The surface that this nanobody covers on GlcG, a bacterial protein, is mostly helical and bordered by short loops. It mixes exposed hydrophobic side chains, among them two neighbouring methionines, with polar and positively charged groups.

Target sequence: MLDLETANNIVNHIIDAARKRDDLNPMTAVVLDSGGSVICSQRQDGASPIRVDLAKGKAHGAVMMGISSRKLGERAEHQAYFIQAVNAICDGSLVAVAGGVLIRDNSGNVIGAVGVTGDTSDNDEELAVAAVEAQGLKADV

Starting nanobody: QVQLQESGGGLVQAGGSLRLSCAASGNIDLFGFVGWYRQAPGKEREFVAAIFGNGNTYYADSVKGRFTISRDNAKNTVYLQMNSLKPEDTAVYYCASRAFDYWGQGTQVTVSS

Co-folded model of the target and the binder:
């Protein structure tokens, strides 16, 4: 199980890394459990309020579908109708671009997901992966 | 390459029950979306049931109340419990995961009247 302490460490790592870089737009991060429920979130000053919903949607789509939001985006290029239908099933909480990764324990079990938004989708994902790995966990991208 | 394998099919009389299993080979787990589909001879493949990462389930109208999809994470297996079977349930049943990147070979279900 992904506990609050670990989830906070992931979010803090992302926000701390973003604060140290003057080349990034303000970041927002959300951590979900393996059922898709929010454990914690942080939104940097200057990030628009919609960013919490975007970060959550990246992580939520990953939990629901079992693949990263990057892979959801790749599938949307070839299966747009299917991804649209799944987004409706998710009540709109599916954002199919990079920045949402599954969090796996060292046995390979999915224990949650983290979603990051604020800069380019590649930068968002890089921050997510680094934060998960800093906890000794595996990021599934 | 990585394959899903269905099992549990067979011949059963109308009103009977079967439980199908979907297992992944290799290092793929069955977390997230998994769907069951079926195809009768001369017909298009049709949706039967699905389970999502949060545990929510969805069923085709023709099977609601008779079929139950479930997941056992410890065994990395998804099941389709089929009760009150009818001759029109006769088909090859397939499981699929990860937005149809992985399909099984299918298992035959035959329901005699």
């Amino acid at each position: 199980m992904l506990d609050l302490e670990t989830a906070n460490n992931i979010v803090n790592h992302i926000i701390d890394a973003a604060r140290k870089r003057d080349d990034l737009n303000p970041m927002t991060a959300v951590v979900l459990d393996s059922g898709g429920s929010v454990i914690c979130s942080q939104r940097q000053d200057g990030a628009s309020p919609i960013r919490v919903d975007l970060a959550k949607g990246k992580a939520h789509g990953a939990v629901m579908m079992g693949i990263s939001s990057r892979k959801l985006g790749e599938r949307a290029e070839h299966q747009a109708y299917f991804i649209q239908a799944v987004n409706a099933i998710c009540d709109g909480s599916l954002v199919a671009v990079a920045g949402g990764v599954l969090i796996r324990d060292n046995s390979g079990n999915v224990i949650g997901a983290v979603g990051v938004t604020g800069d380019t989708s590649d930068n968002d994902e890089e921050l997510a992966v680094a934060a998960v790995e800093a906890q000794g966990l595996k990021a599934d991208v | 390459q990585v394959q899903l394998q269905e099992s549990g099919g067979g011949l059963v009389q109308a009103g009977g029950s079967l439980r199908l299993s979907c297992a992944a080979s290799g290092n793929i787990d069955l977390f997230g979306f998994v769907g069951w589909y079926r195809q009768a001879p001369g017909k298009e493949r049709e949706f039967v049931a699905a389970i999502f990462g949060n545990g929510n389930t969805y069923y085709a109208d023709s099977v609601k109340g008779r079929f139950t999809i479930s997941r056992d994470n410890a065994k990395n297996t998804v099941y389709l419990q089929m009760n009150s079977l009818k001759p029109e349930d006769t088909a090859v049943y397939y499981c699929a995961s990860r937005a149809f990147d992985y399909w099984g070979q299918g298992t035959q279900v035959t329901v005699s009247s």

Nothing here is measured in the laboratory: the structures and all changes in binding come from computation. Residues are numbered sequentially along each chain, without an antibody numbering scheme. Each trial is compared with the baseline, the best design up to that point.

In the starting model, the binder's Phe31 and Phe33 (CDR1) and Phe52 and Asn54 (CDR2) gather around the target's Val63 to Gly66. The binder's Phe33 and Gly53 also form hydrogen bonds with this stretch, backbone to backbone. In CDR3, Arg98, Phe100 and Asp101 meet the target's Ile67, Phe82 and Arg75, respectively.

Trial 1 makes the binder mutations Asp29Ser and Phe31Tyr, which are predicted to impair binding greatly. In the baseline, Asp29 forms a salt bridge with the target's Arg104, while Phe31 rests against the target's Val63, Gly66 and Val110. Serine removes the charge, and tyrosine brings a hydroxyl to a largely nonpolar patch. Either could be costly, but the variant has no reliable bound arrangement in which to check.

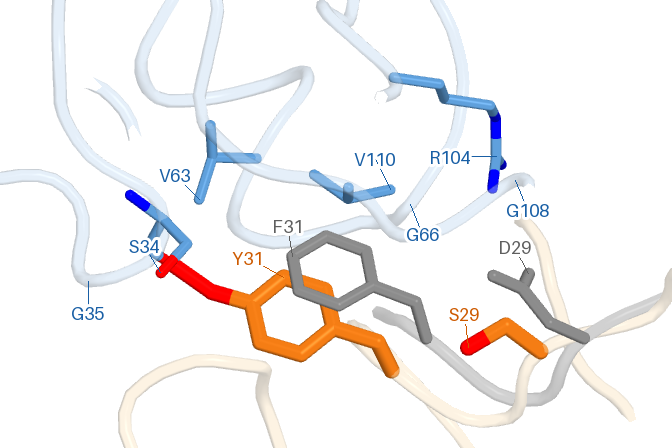
Phe31Tyr and Asp29Ser near the target's Val63, Gly66, Arg104 and Val110, with old side chains gray, new ones orange and target residues blue. Only one of the repeated predictions is pictured each time, with dashes for its possible hydrogen bonds; the text counts only contacts that most of the models share.

Trial 2 combines Gly32Glu, Phe100Trp and Asp101Gln, and comes out behind in the prediction. The binder's Gly32 only grazes the target's Val63 to Gly66, where glutamate adds both bulk and charge. Tryptophan enlarges the ring lying on the target's Phe82, and glutamine gives up the salt bridge to Arg75. The variant cannot be placed with confidence, so these costs remain conjecture.

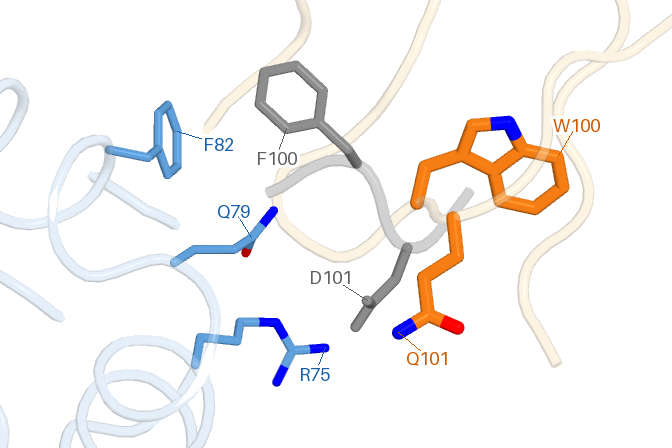
Phe100Trp and Asp101Gln overlaid on the baseline pose, beside the target's Arg75, Gln79 and Phe82.

In trial 3, Phe52Tyr, Arg98Lys and Ala99Val put the design far behind in the prediction, with no dependable pose. The binder's Phe52 sits among the target's Met64, Met65 and Ile89, where an added hydroxyl might lack a partner. Lysine preserves the positive charge near the target's Arg104, and valine adds branching where alanine skims Arg75, Gln79 and Phe82. All three look conservative, and none can be singled out.

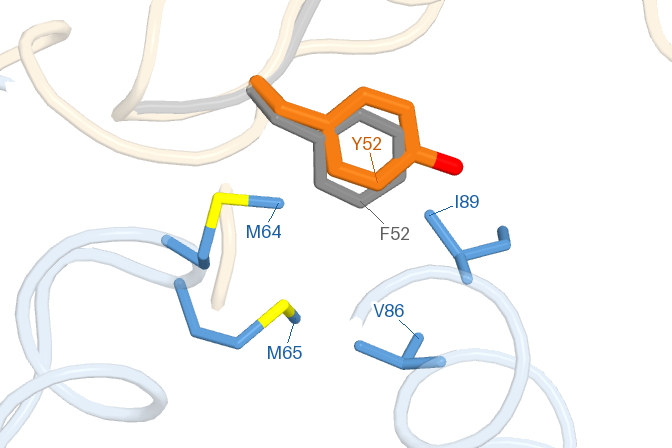
Phe52Tyr superimposed on the baseline pose, with the target's Met64, Met65, Val86 and Ile89.

Trial 4 introduces Asp29Pro, Gly32Asp and Phe52Pro, a set predicted to impair binding. It removes the salt bridge to the target's Arg104 and the ring against its methionines, while placing a charge beside Val63 to Gly66. Proline also restricts the backbone, so two binder loops may change shape, although the modelled complex is too uncertain to show this.

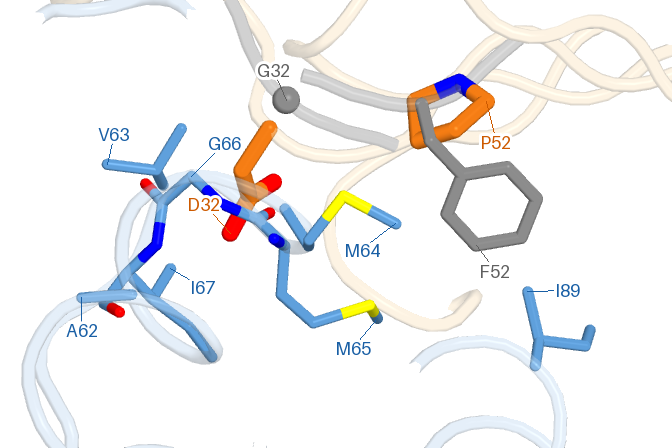
Phe52Pro and Gly32Asp laid over the baseline pose, near the target's Ala62 to Ile67 and Ile89.

With Gly32Leu, Phe33Ile and Gly53Val, trial 5 comes out behind in the prediction and yields no trustworthy placement. In the baseline, the binder's Phe33 hydrogen-bonds to the backbone of the target's Met64 and Met65, and Gly53 to that of Met64. The new side chains are all hydrophobic, but their branched shapes may interfere with so close an approach.

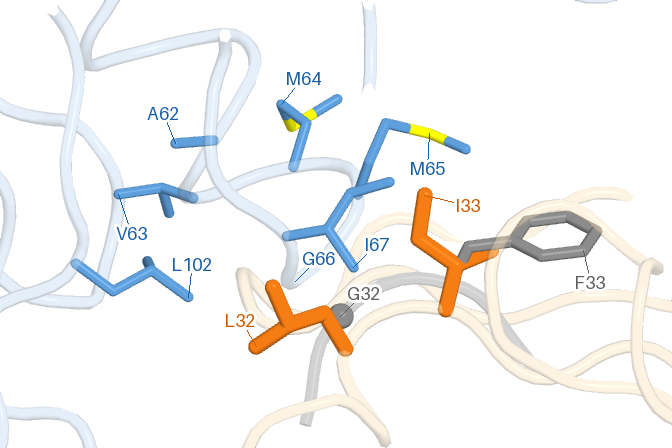
Phe33Ile and Gly32Leu on the baseline pose, facing the target's Ala62 to Ile67 and Leu102.

Trial 6 pairs Gly32Pro with Tyr58Arg, and the pair is predicted to impair binding severely. Proline replaces the most flexible residue just before the hydrogen-bonding Phe33 of the binder, and arginine replaces a ring resting on the target's Ile89. A distorted CDR1 is one possible cause, but no credible pose emerges to separate the two effects.

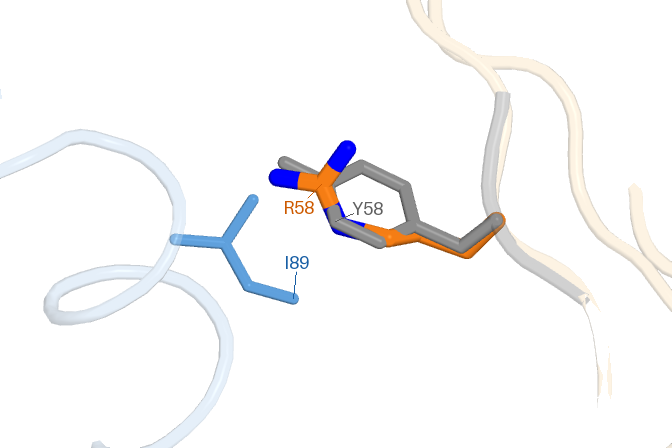
Tyr58Arg overlaid on the baseline pose, next to the target's Ile89.

Trial 7, with Phe31Arg, Gly53Phe and Asp101Glu, falls well behind in the prediction. Arginine brings positive charge to the target's Val63 and Val110, and phenylalanine adds a large ring at the backbone contact with Met64. Glutamate lengthens the acid that pairs with the target's Arg75. The first two are chemically more drastic, though the variant's own contacts are uncertain.

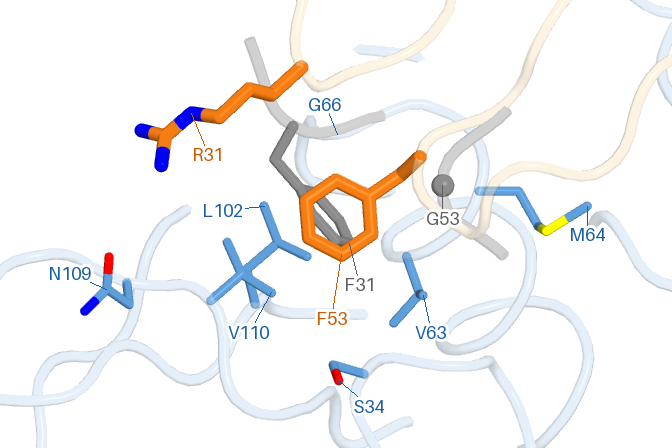
Phe31Arg and Gly53Phe with the target's Ser34, Val63, Met64, Gly66 and Val110.

In trial 8, Tyr58Asn, Arg98Tyr and Asp101Arg are predicted to impair binding sharply, and the binder finds no convincing position. Asparagine takes the ring away from the target's Ile89, while tyrosine removes a positive charge near Arg104. At binder position 101, the salt-bridge partner of the target's Arg75 becomes another arginine, which could turn attraction into repulsion.

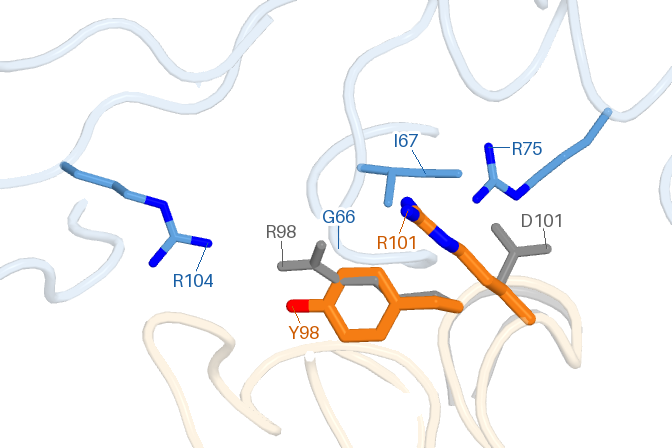
Arg98Tyr and Asp101Arg superimposed on the baseline pose, near the target's Gly66, Ile67, Arg75 and Arg104.

Trial 9 makes Phe31Gln and Arg98Gln, and comes out behind in the prediction. Neutralizing binder position 98 should ease any repulsion from the target's Arg104, but may weaken the packing on Ile67, while position 31 loses its ring against Val63 and Val110. With the pose unresolved, the balance is unclear. The starting design is still the baseline.

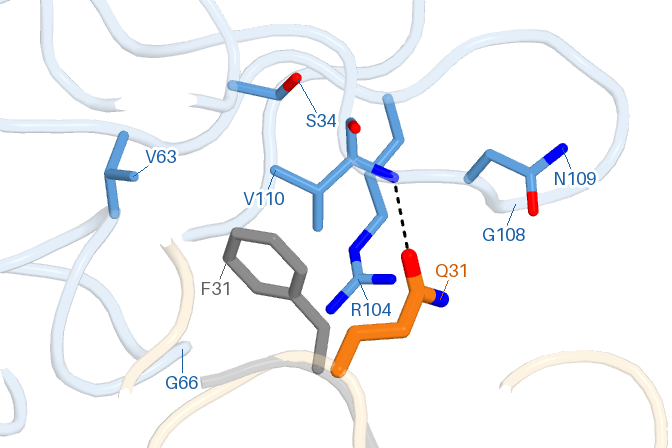
Phe31Gln beside the target's Val63, Gly66, Arg104 and Val110.

Trial 10 applies Tyr58Asn and Arg98Tyr, which together are predicted to improve binding. The binder's Arg98 lies on the target's Ile67, close to the like charge of Arg104. Tyr98 keeps the Ile67 contact and reaches Met65, Arg75 and Phe82 as well, with a backbone hydrogen bond to Arg75 and another hydrogen bond to Gln79. A neutral ring with a polar tip seems well suited to this mixed surface.

The design gains despite several losses. Asn58 has no lasting contact, Phe100 leaves the target's Phe82, and Asp101 lies against Arg75 without its salt bridge. The contacts point to Tyr98 as the source of the gain, though neither mutation is tested alone, and both enter the baseline. Trial 8 differs only by Asp101Arg, which isolates that mutation as the cause of its predicted loss.

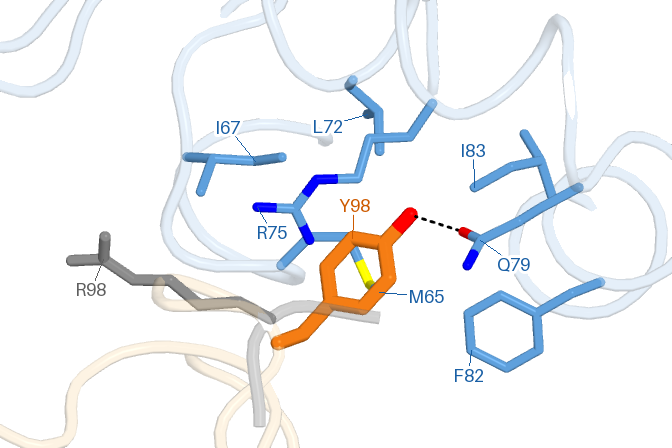
Arg98Tyr among the target's Met65, Ile67, Leu72, Arg75, Gln79 and Phe82.

Trial 11 adds Gly53Phe, Phe100Tyr and Asp101Glu, and lands far behind the new baseline in the prediction. The binder's Phe100 has no stable contact to lose, and glutamate retains the charge beside the target's Arg75. Suspicion therefore falls on the ring at position 53, which might disturb the backbone bond to the target's Met64, but there is no firm pose to confirm it.

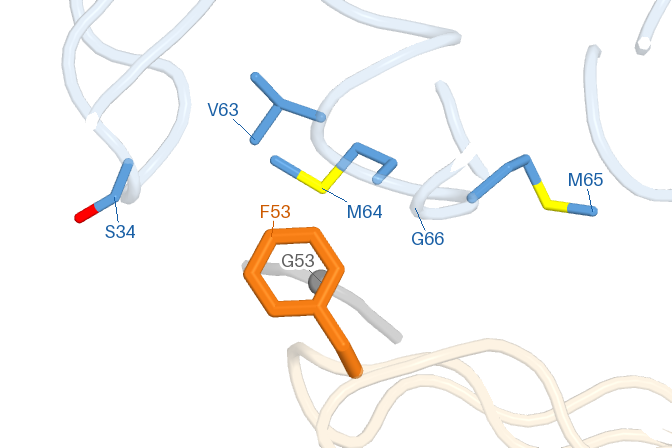
Gly53Phe near the target's Ser34 and Val63 to Gly66.

Gly32Lys, Phe33Tyr and Gly53Arg, in trial 12, are predicted to impair binding greatly. Two long, positive side chains replace glycines facing the target's Val63 to Gly66, and a hydroxyl joins the ring that now touches Met65 and Phe82. Crowding or buried polar groups could explain why no well-defined complex is found. Every substitution tried at binder position 32 belongs to a losing variant, though always alongside other mutations.

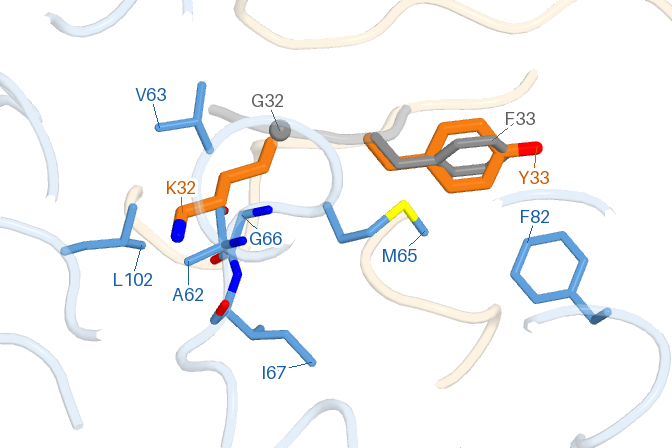
Phe33Tyr and Gly32Lys laid over the baseline pose, with the target's Val63, Met65, Gly66, Ile67 and Phe82.

Trial 13 brings Phe31Asn, Gly53His and Asp101Glu, and comes out ahead in the prediction. The binder's His53 keeps the backbone bond to the target's Met64 and adds packing against Met65 and Gly66. Position 53 can thus hold a ring, and histidine may fit because it is smaller and more polar than phenylalanine. Glu101, longer than the aspartate that rests on the target's Arg75, hydrogen-bonds to His78 and touches Gln79. Asn31 gives up the contacts with the target's Val63, Gly66 and Val110.

The pose also shifts. The binder's Phe33 gains contact with the target's Val86 and Ile89, and the framework residue Phe47 meets Ile89. Lost are the salt bridge from the binder's Asp29 and its hydrogen bonds from Phe33 to Met64 and from Tyr98 to Gln79. The gain belongs to the three mutations jointly, and all are carried forward.

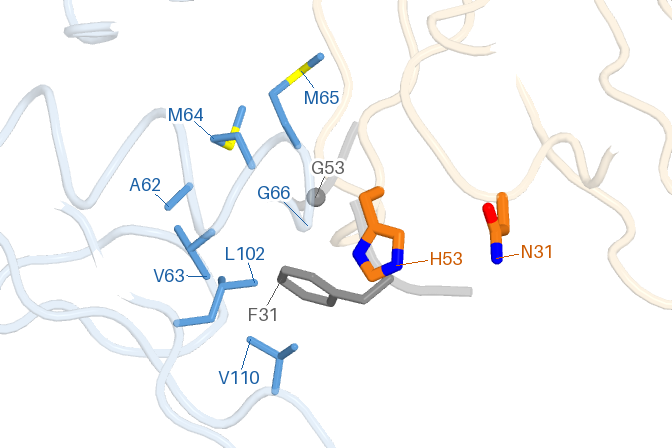
Gly53His and Phe31Asn with the target's Ala62 to Gly66, Leu102 and Val110.

In trial 14, His53Ile and Glu101Lys are predicted to impair binding markedly, leaving the pose undetermined. Isoleucine puts a branched side chain where the flat histidine lies against the target's Met65 and Gly66. Lysine reverses the charge of the residue bonded to the target's His78, near Arg75. This echoes Asp101Arg, although here either mutation could be responsible.

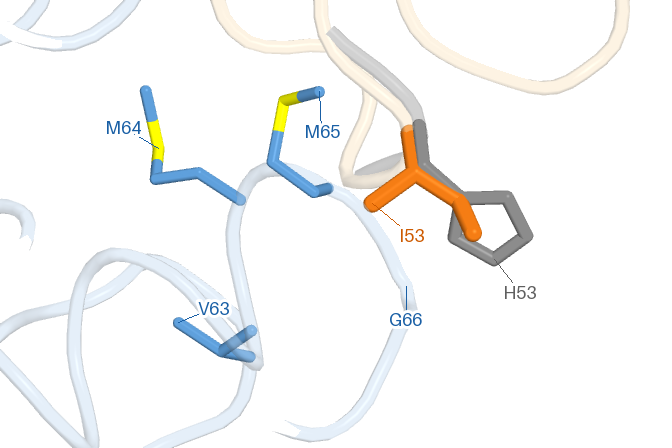
His53Ile overlaid on the baseline pose, beside the target's Val63 to Gly66.

Trial 15 makes Asn56Thr, Asn58Arg and Phe100Tyr, and is predicted to improve binding. In the shifted baseline, the binder's Asn56 and Asn58 hydrogen-bond to the backbone of the target's Gly35 and Ile89, respectively. Thr56 and Arg58 lose those bonds but keep the packing on Met64 and Ile89. Tyr100, like the phenylalanine, only brushes the target's Arg75, while Glu101 gains packing against it. These contacts do not readily explain the gain.

All three mutations are kept. The presence of Arg58, Tyr100 and Glu101 in this design strengthens the case against Pro32 in trial 6 and Phe53 in trial 11, although the surrounding sequences differ.

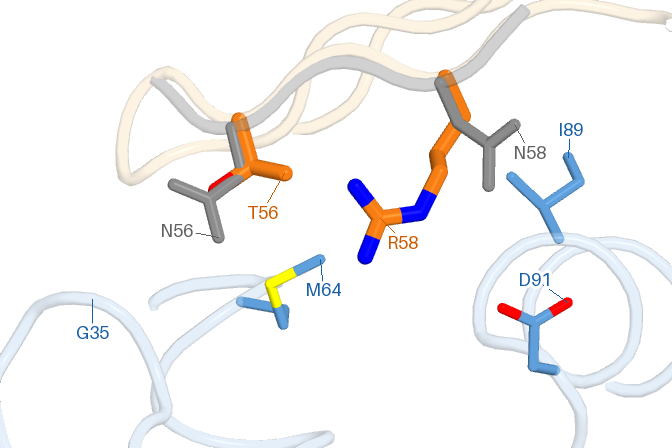
Asn58Arg and Asn56Thr near the target's Gly35, Met64, Ile89 and Asp91.

The best design overall is that of trial 15, which carries Phe31Asn, Gly53His, Asn56Thr, Tyr58Arg, Arg98Tyr, Phe100Tyr and Asp101Glu relative to the start. It comes out far ahead of the starting nanobody in the prediction, with moderate confidence in its modelled interface.

Final nanobody: QVQLQESGGGLVQAGGSLRLSCAASGNIDLNGFVGWYRQAPGKEREFVAAIFHNGTTRYADSVKGRFTISRDNAKNTVYLQMNSLKPEDTAVYYCASYAYEYWGQGTQVTVSS

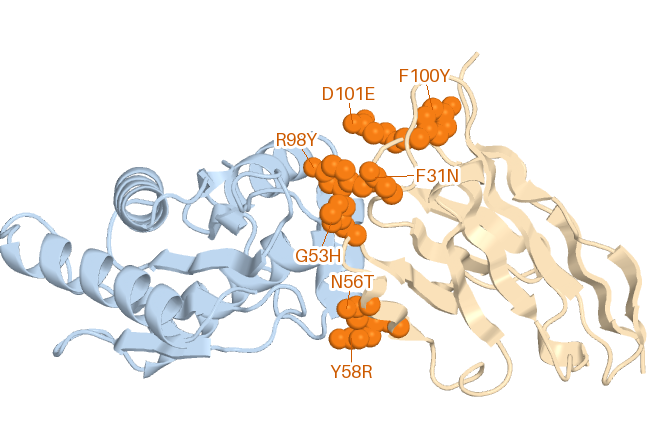
The whole final complex, with the target pale blue, the binder pale orange and the side chains that differ from the start as orange spheres.

On this target, the predictions favor aromatic cover for the hydrophobic surface formed by Met64, Met65, Phe82, Val86 and Ile89, supplied by phenylalanines at binder positions 33, 47 and 52. They favor tyrosine at binder position 98, spanning the target's Met65, Ile67, Leu72, Arg75 and Phe82, and an acid at 101, where glutamate forms a salt bridge with Arg75 and hydrogen bonds with His78 and Gln79. Histidine at binder position 53 combines packing with a backbone bond to the target's Met64, and the neighbouring Asn54 bonds to the backbone of Ser34. Binder positions 56, 58 and 100 appear more tolerant, and the original contacts of Asp29 and Phe31 seem dispensable in the shifted pose.

The clearest thing to avoid is positive charge at binder position 101. On weaker evidence, drawn from combined mutations, the predictions also favor keeping the binder's Gly32, Phe33 and Phe52, and avoiding valine, isoleucine, phenylalanine or arginine at position 53.